# Substitutions in a minibinder against Cas2

The target was the bacterial CRISPR-associated endoribonuclease Cas2: MRLIVFFDLPVVKKRDRQEYQKFRRFLINDGYNMIQFSVYSRICNGIDGVNKHIARLNNNLPPRGSVRFLQVTEKQYSEMKFLVGSQKPQEKIIKATQLSIF

The starting design was an 83-residue minibinder: HESQAEIRRRVLAEHQAYEAELLRNFEEADRLSDEEEQRLLAQMLQDARRFFGQQPVLVLTGPDGSALPFKFNPDEQGRGVRQ

Predicted complex (target, then binder):
Amino acid sequence: MRLIVFFDLPVVKKRDRQEYQKFRRFLINDGYNMIQFSVYSRICNGIDGVNKHIARLNNNLPPRGSVRFLQVTEKQYSEMKFLVGSQKPQEKIIKATQLSIF
Amino acid sequence: HESQAEIRRRVLAEHQAYEAELLRNFEEADRLSDEEEQRLLAQMLQDARRFFGQQPVLVLTGPDGSALPFKFNPDEQGRGVRQ
């Protein structure tokens, strides 16, 4: 079992940058590793491990921004892939919402 | 030509470097005047646009085995903030 955490956090104000680093450090200290920018994962040992780390995540959420998570099997995680090359124009556009957080 | 293992390593290395630079900019922004800070933030936004416009798209397999492309799903209002 793996938990994948996705976050989109504001960084314009000093307090926002402080909360960003606090949440990032929490993830690292709680055993998460980066997959890509703002996307972290960790292995969980059975359902008790999953429930423990979900609870710790809920208790350490930043005050602003969005945090989402997904629980996947190890098979689903191993089948995850990156697509490159022939992207459609719409797929190449960075959504304004990702950038407006700055 | 590039295998998935190679893509994963390249993405991780590039995105770790991007994050390290972002965190350095956080520290610089805390030392700047309001006007200098706004210029730095605007530059950081432009850097993000260039960086992410060239990155591979992460895809998760759906329950039926179909690929689901993954990008951040920020709220359309541009803040992504919930209290």

The binder's first helix ran from target Phe82, past Met34 and Phe37, to a target helix bearing Arg17, Tyr20, Gln21 and Arg24. A binder strand paired with the backbone of target Lys81 and Leu83. All structures, and every gain, loss or neutral effect described here, were computed rather than measured.

## Round 1: Glu19Val and Phe26His

Together, Glu19Val and Phe26His in the first helix were predicted to be severely damaging. Glu19 had formed a salt bridge with target Arg24 and a hydrogen bond with Tyr40, while Phe26 had rested against target Val11, Arg17, Tyr20 and Gln21. The variant could not be placed reliably, and this round alone could not divide the blame.

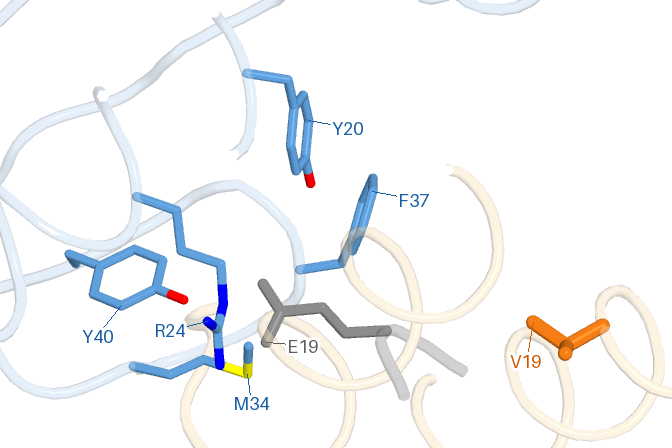
Glu19Val is overlaid on the earlier complex near target Arg24 and Tyr40, with the old side chain gray, the new one orange and target residues blue. Dashes in these pictures mark polar contacts in a single prediction; some don't hold up in repeat predictions, and the text doesn't count them.

## Round 2: Phe26Ile and Leu45Phe

Phe26Ile with Leu45Phe was expected to reduce affinity sharply. Ile26 still reached target Val11, Arg17 and Tyr20 but lost Gln21. In the second helix, position 45 traded target Phe102 for Val12, and the binder shifted. Isoleucine may have filled the ring's space poorly, though either substitution could have been responsible.

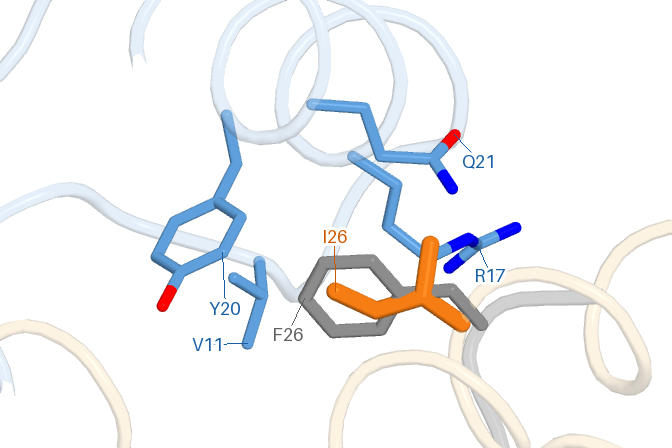
Phe26Ile is shown with target Val11, Arg17, Tyr20 and Gln21.

## Round 3: Phe72His

The loop substitution Phe72His was predicted to be tolerated. Histidine gave up the contact with target Gln98, while binder Phe70 met target Leu70 as the binder shifted. The lost contact was perhaps minor or compensated, and the substitution was not kept.

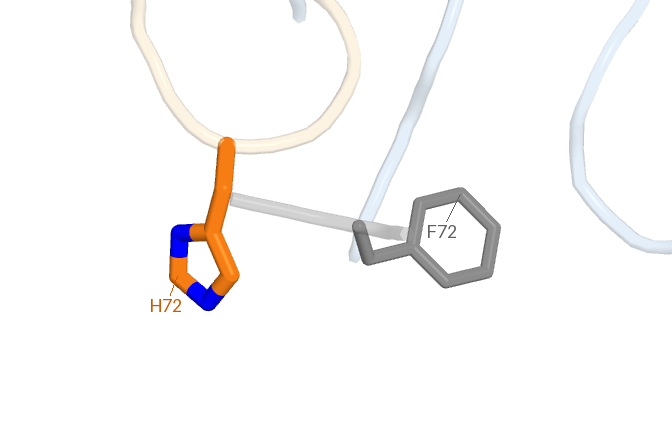
Phe72His is shown with the old binder overlaid on the new complex.

## Round 4: Glu19Arg

With Glu19Arg, the design was predicted to bind far more weakly, and no dependable binding arrangement emerged. The substitution reversed the charge that had paired with target Arg24, probably turning attraction into repulsion.

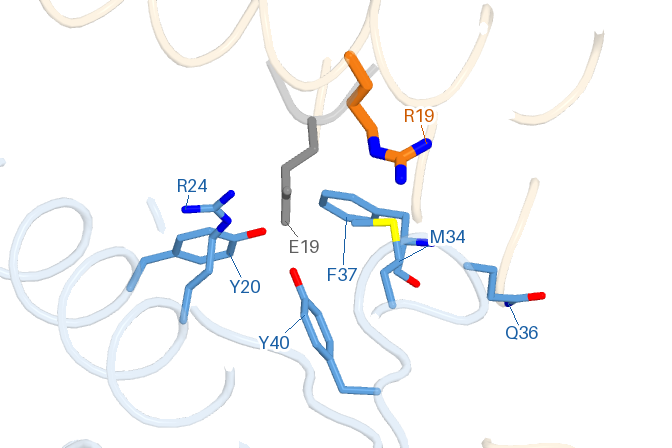
Glu19Arg is overlaid on the earlier complex near target Arg24, Phe37 and Tyr40.

## Round 5: Glu19Leu and Met44Val

Combining Glu19Leu and Met44Val was predicted to be very harmful. Leu19 retained only target Phe37, losing the salt bridge and hydrogen bond. The binder docked differently, with second-helix position 44 against target Tyr20 and Gln21 instead of Phe102. Losing the polar anchor plausibly allowed this, although Met44Val was never tested alone.

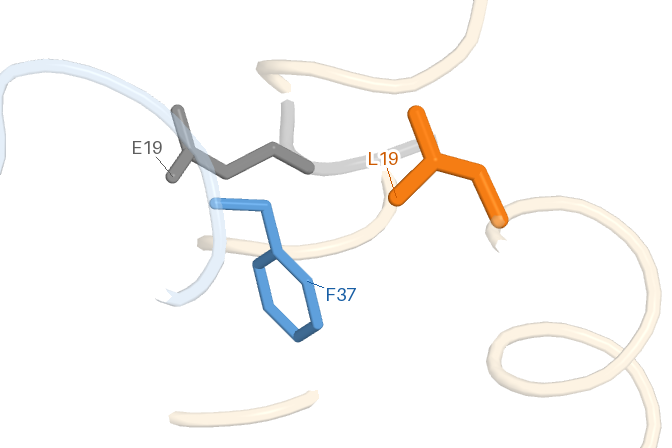
Glu19Leu appears beside target Phe37, with the old binder overlaid on the new complex.

## Round 6: Arg79Gly

Arg79Gly was predicted to be harmless. This loop arginine had only grazed target Ser100 and Ile101, and glycine made no lasting contact, so there was apparently little to lose. The running best was unchanged.

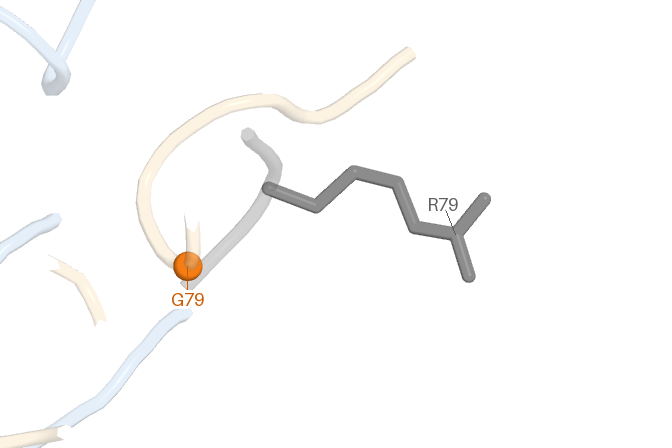
Arg79Gly is shown with the old binder superimposed on the new complex.

## Round 7: Arg82Ala

Near the binder's C-terminus, Arg82Ala was expected to leave affinity about the same. Faint contacts with target Pro63 and Gly65 disappeared and the binder shifted. The arginine seemed dispensable, but alanine offered no gain and was not retained.

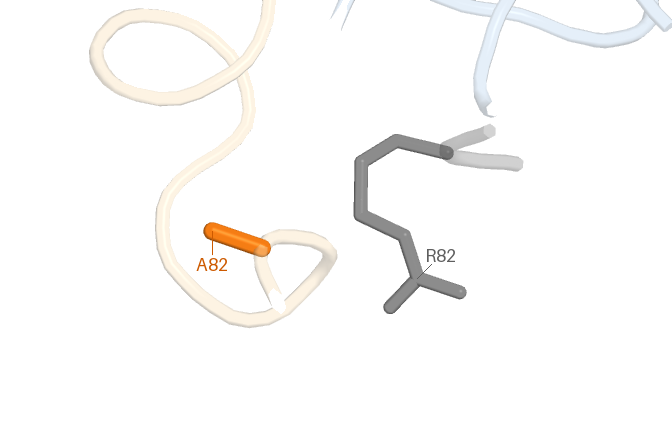
Arg82Ala is drawn with the old binder laid over the new complex.

## Round 8: Val11Ala and Leu58Phe

A binder carrying Val11Ala and Leu58Phe was predicted to bind more weakly. Ala11 in the first helix still touched target Phe82. On the strand, Phe58 kept target Gln36 and Phe82 but exchanged Met80 for Phe6 as the binder moved. A bulky ring at 58, thinner packing at 11, or both could explain the decline.

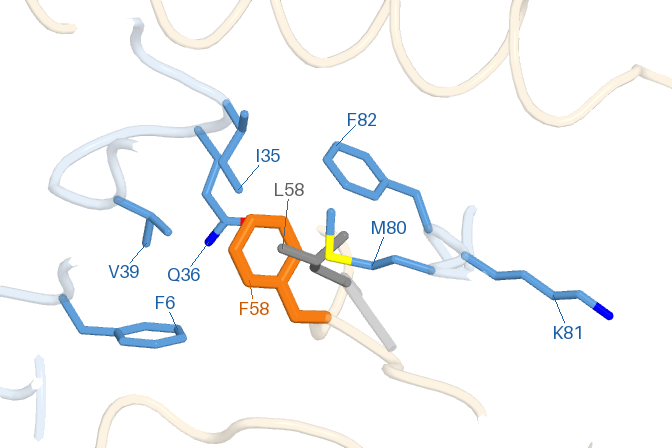
Leu58Phe is shown among target Phe6, Gln36, Met80 and Phe82.

## Round 9: Glu19Gln

Glu19Gln was predicted to be highly damaging, leaving the binder without a reliable placement. Glutamine has nearly glutamate's shape and can form hydrogen bonds, but is uncharged. Alongside the valine, arginine and leucine variants, this suggested that the negative charge facing target Arg24 was the essential feature.

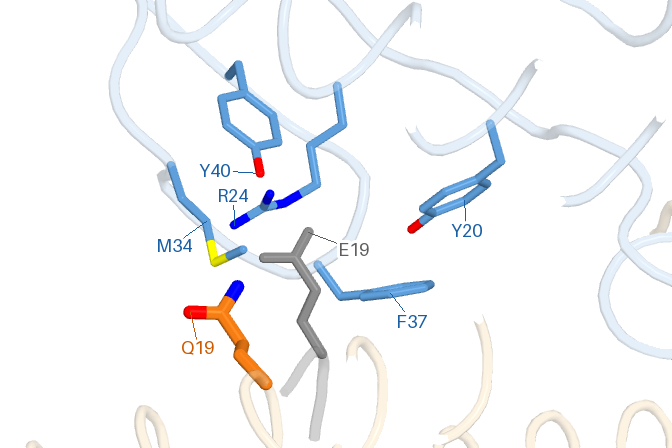
Glu19Gln is overlaid on the earlier complex near target Arg24, Met34 and Tyr40.

## Round 10: Ile7Ser

Early in the first helix, Ile7Ser was expected to reduce affinity. Isoleucine had covered target Phe82 and Val84, whereas the small, polar serine merely brushed Phe82. The shifted binder gained contacts with target Ile35 and the backbone of Ser78, apparently too little to replace the hydrophobic packing.

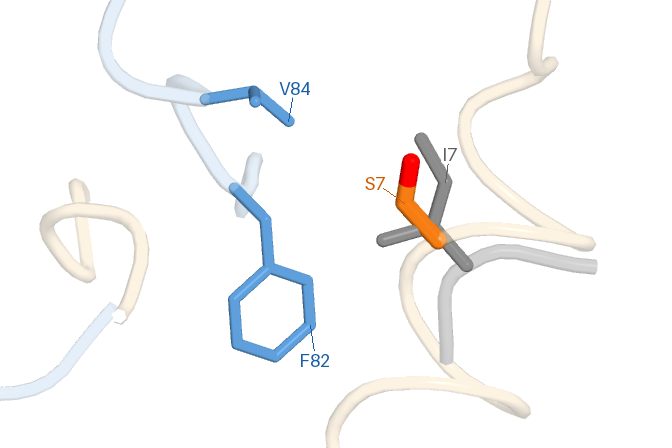
Ile7Ser is shown with target Phe82 and Val84.

## Round 11: Tyr18Phe

Tyr18Phe was predicted to be tolerated, without benefit. Either ring lay against target Phe37, suggesting that this first-helix position did not need its hydroxyl. Elsewhere, binder Phe70 moved from target Phe6 to Leu70. Tyrosine stayed.

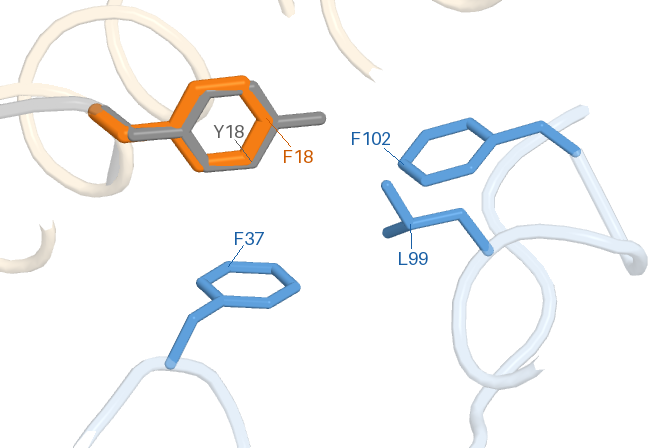
Tyr18Phe is shown with target Phe37, Leu99 and Phe102.

## Round 12: Phe26His

On its own, Phe26His was predicted to be very harmful, and no trustworthy complex resulted. The smaller, more polar ring probably could not replace phenylalanine against target Val11, Tyr20 and their neighbours. This substitution could therefore have sufficed for the loss in round 1, without clearing Glu19Val.

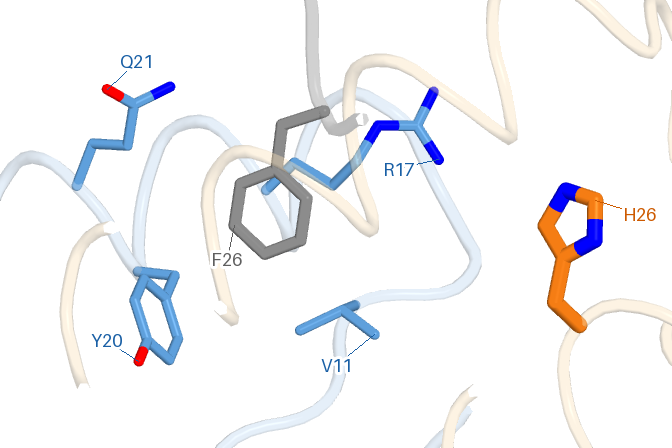
Phe26His is overlaid on the earlier complex near target Val11, Arg17, Tyr20 and Gln21.

## Round 13: Asp30Glu

Little change in affinity was expected from Asp30Glu. The longer first-helix side chain lost the salt bridge with target Arg17 and only skimmed Lys14. That bridge seemed less important than the one made by binder Glu19. The starting design remained the running best.

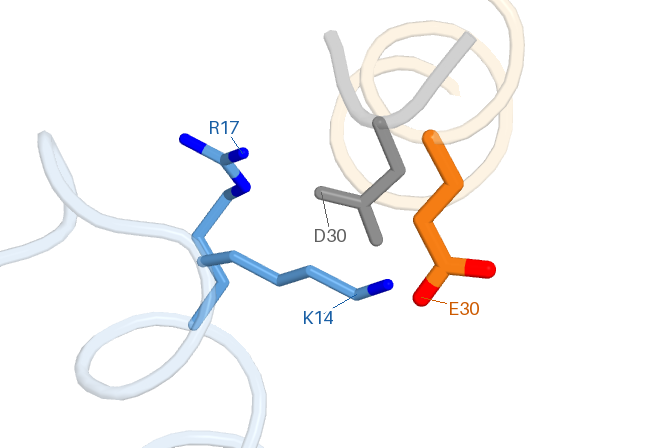
Asp30Glu is shown with target Lys14 and Arg17.

## Round 14: Leu23Phe and Pro63Asp

Leu23Phe with Pro63Asp was predicted to be advantageous, and both entered the running best. In the first helix, Phe23 met target Tyr20, Gln21 and Arg24 as leucine had, perhaps covering them more fully. Neither residue at loop position 63 held a stable contact. The binder shifted, bringing its Gln55 and Val57 to target Lys88 and parting its Ile7 from target Val84. Neither substitution could be credited alone.

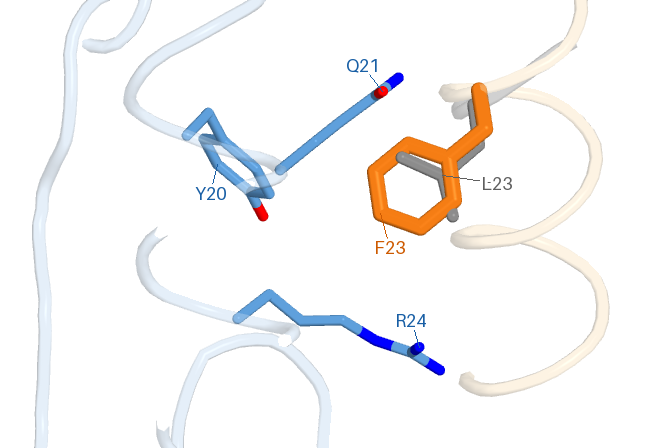
Leu23Phe is shown with target Tyr20, Gln21 and Arg24.

## Round 15: Leu58Tyr

Added to the new running best, Leu58Tyr was expected to reduce affinity and was dropped. Tyrosine kept target Gln36 and Phe82 but lost Met80, and the binder moved off target Lys88. Phenylalanine had also lost Met80, suggesting that a rigid ring fitted here less well than leucine.

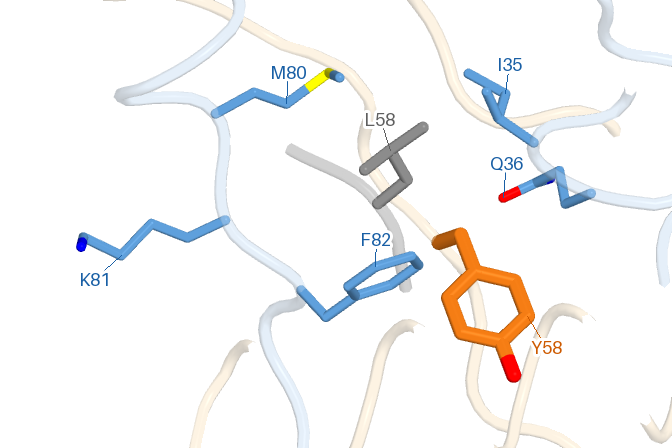
Leu58Tyr is shown among target Gln36, Met80 and Phe82.

## Round 16: Gly78Phe

With Gly78Phe, the design was predicted to bind more tightly and became the running best. Glycine in the third helix had made no persistent contact, whereas phenylalanine reached target Val11, probably burying more nonpolar surface. Binder Leu58 also gained target Ile35, binder Phe72 met target Ser38, and binder Asp63 formed a hydrogen bond with target Gln76, so some benefit may have been indirect.

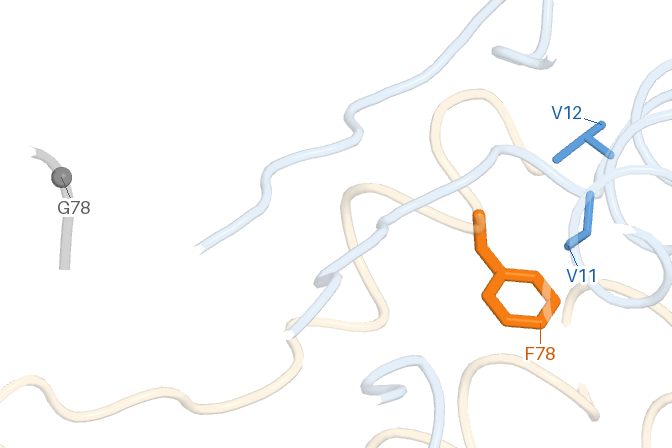
Gly78Phe appears near target Val11 and Val12, with the old binder overlaid on the new complex.

## The design carrying Leu23Phe, Pro63Asp and Gly78Phe

The overall best design was predicted to bind far more tightly than the start: HESQAEIRRRVLAEHQAYEAELFRNFEEADRLSDEEEQRLLAQMLQDARRFFGQQPVLVLTGDDGSALPFKFNPDEQFRGVRQ

Its confidently modelled interface preserved the first helix's contacts and the strand pairing. Binder Gln77, Phe78 and Val81 now engaged the target loop from Leu9 to Val12.

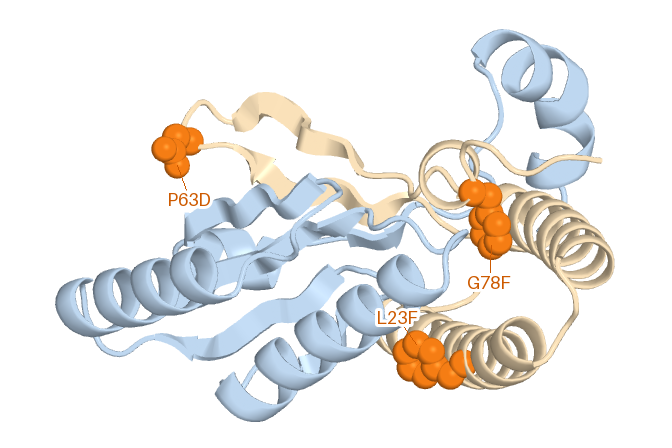
The whole final complex shows the target in pale blue, the binder in pale orange and the substituted side chains as orange spheres.

## What Cas2 wants from a binder

The predictions favored glutamate at binder position 19, facing target Arg24 and Tyr40, and phenylalanine at 26, against target Val11 and Tyr20. Around target Phe82 and Met80, they favored branched aliphatic side chains, with isoleucine at binder position 7 and leucine at 58. Phenylalanine at 78 was predicted to be helpful, as was the pairing of phenylalanine at 23 with aspartate at 63.

Binder positions 18, 30, 72, 79 and 82 each tolerated the one substitution tried, although Phe72 had different partners in the final complex. The predictions argued against neutralizing or reversing the charge at 19, placing histidine at 26, putting a small polar residue at 7, or introducing an aromatic ring at 58.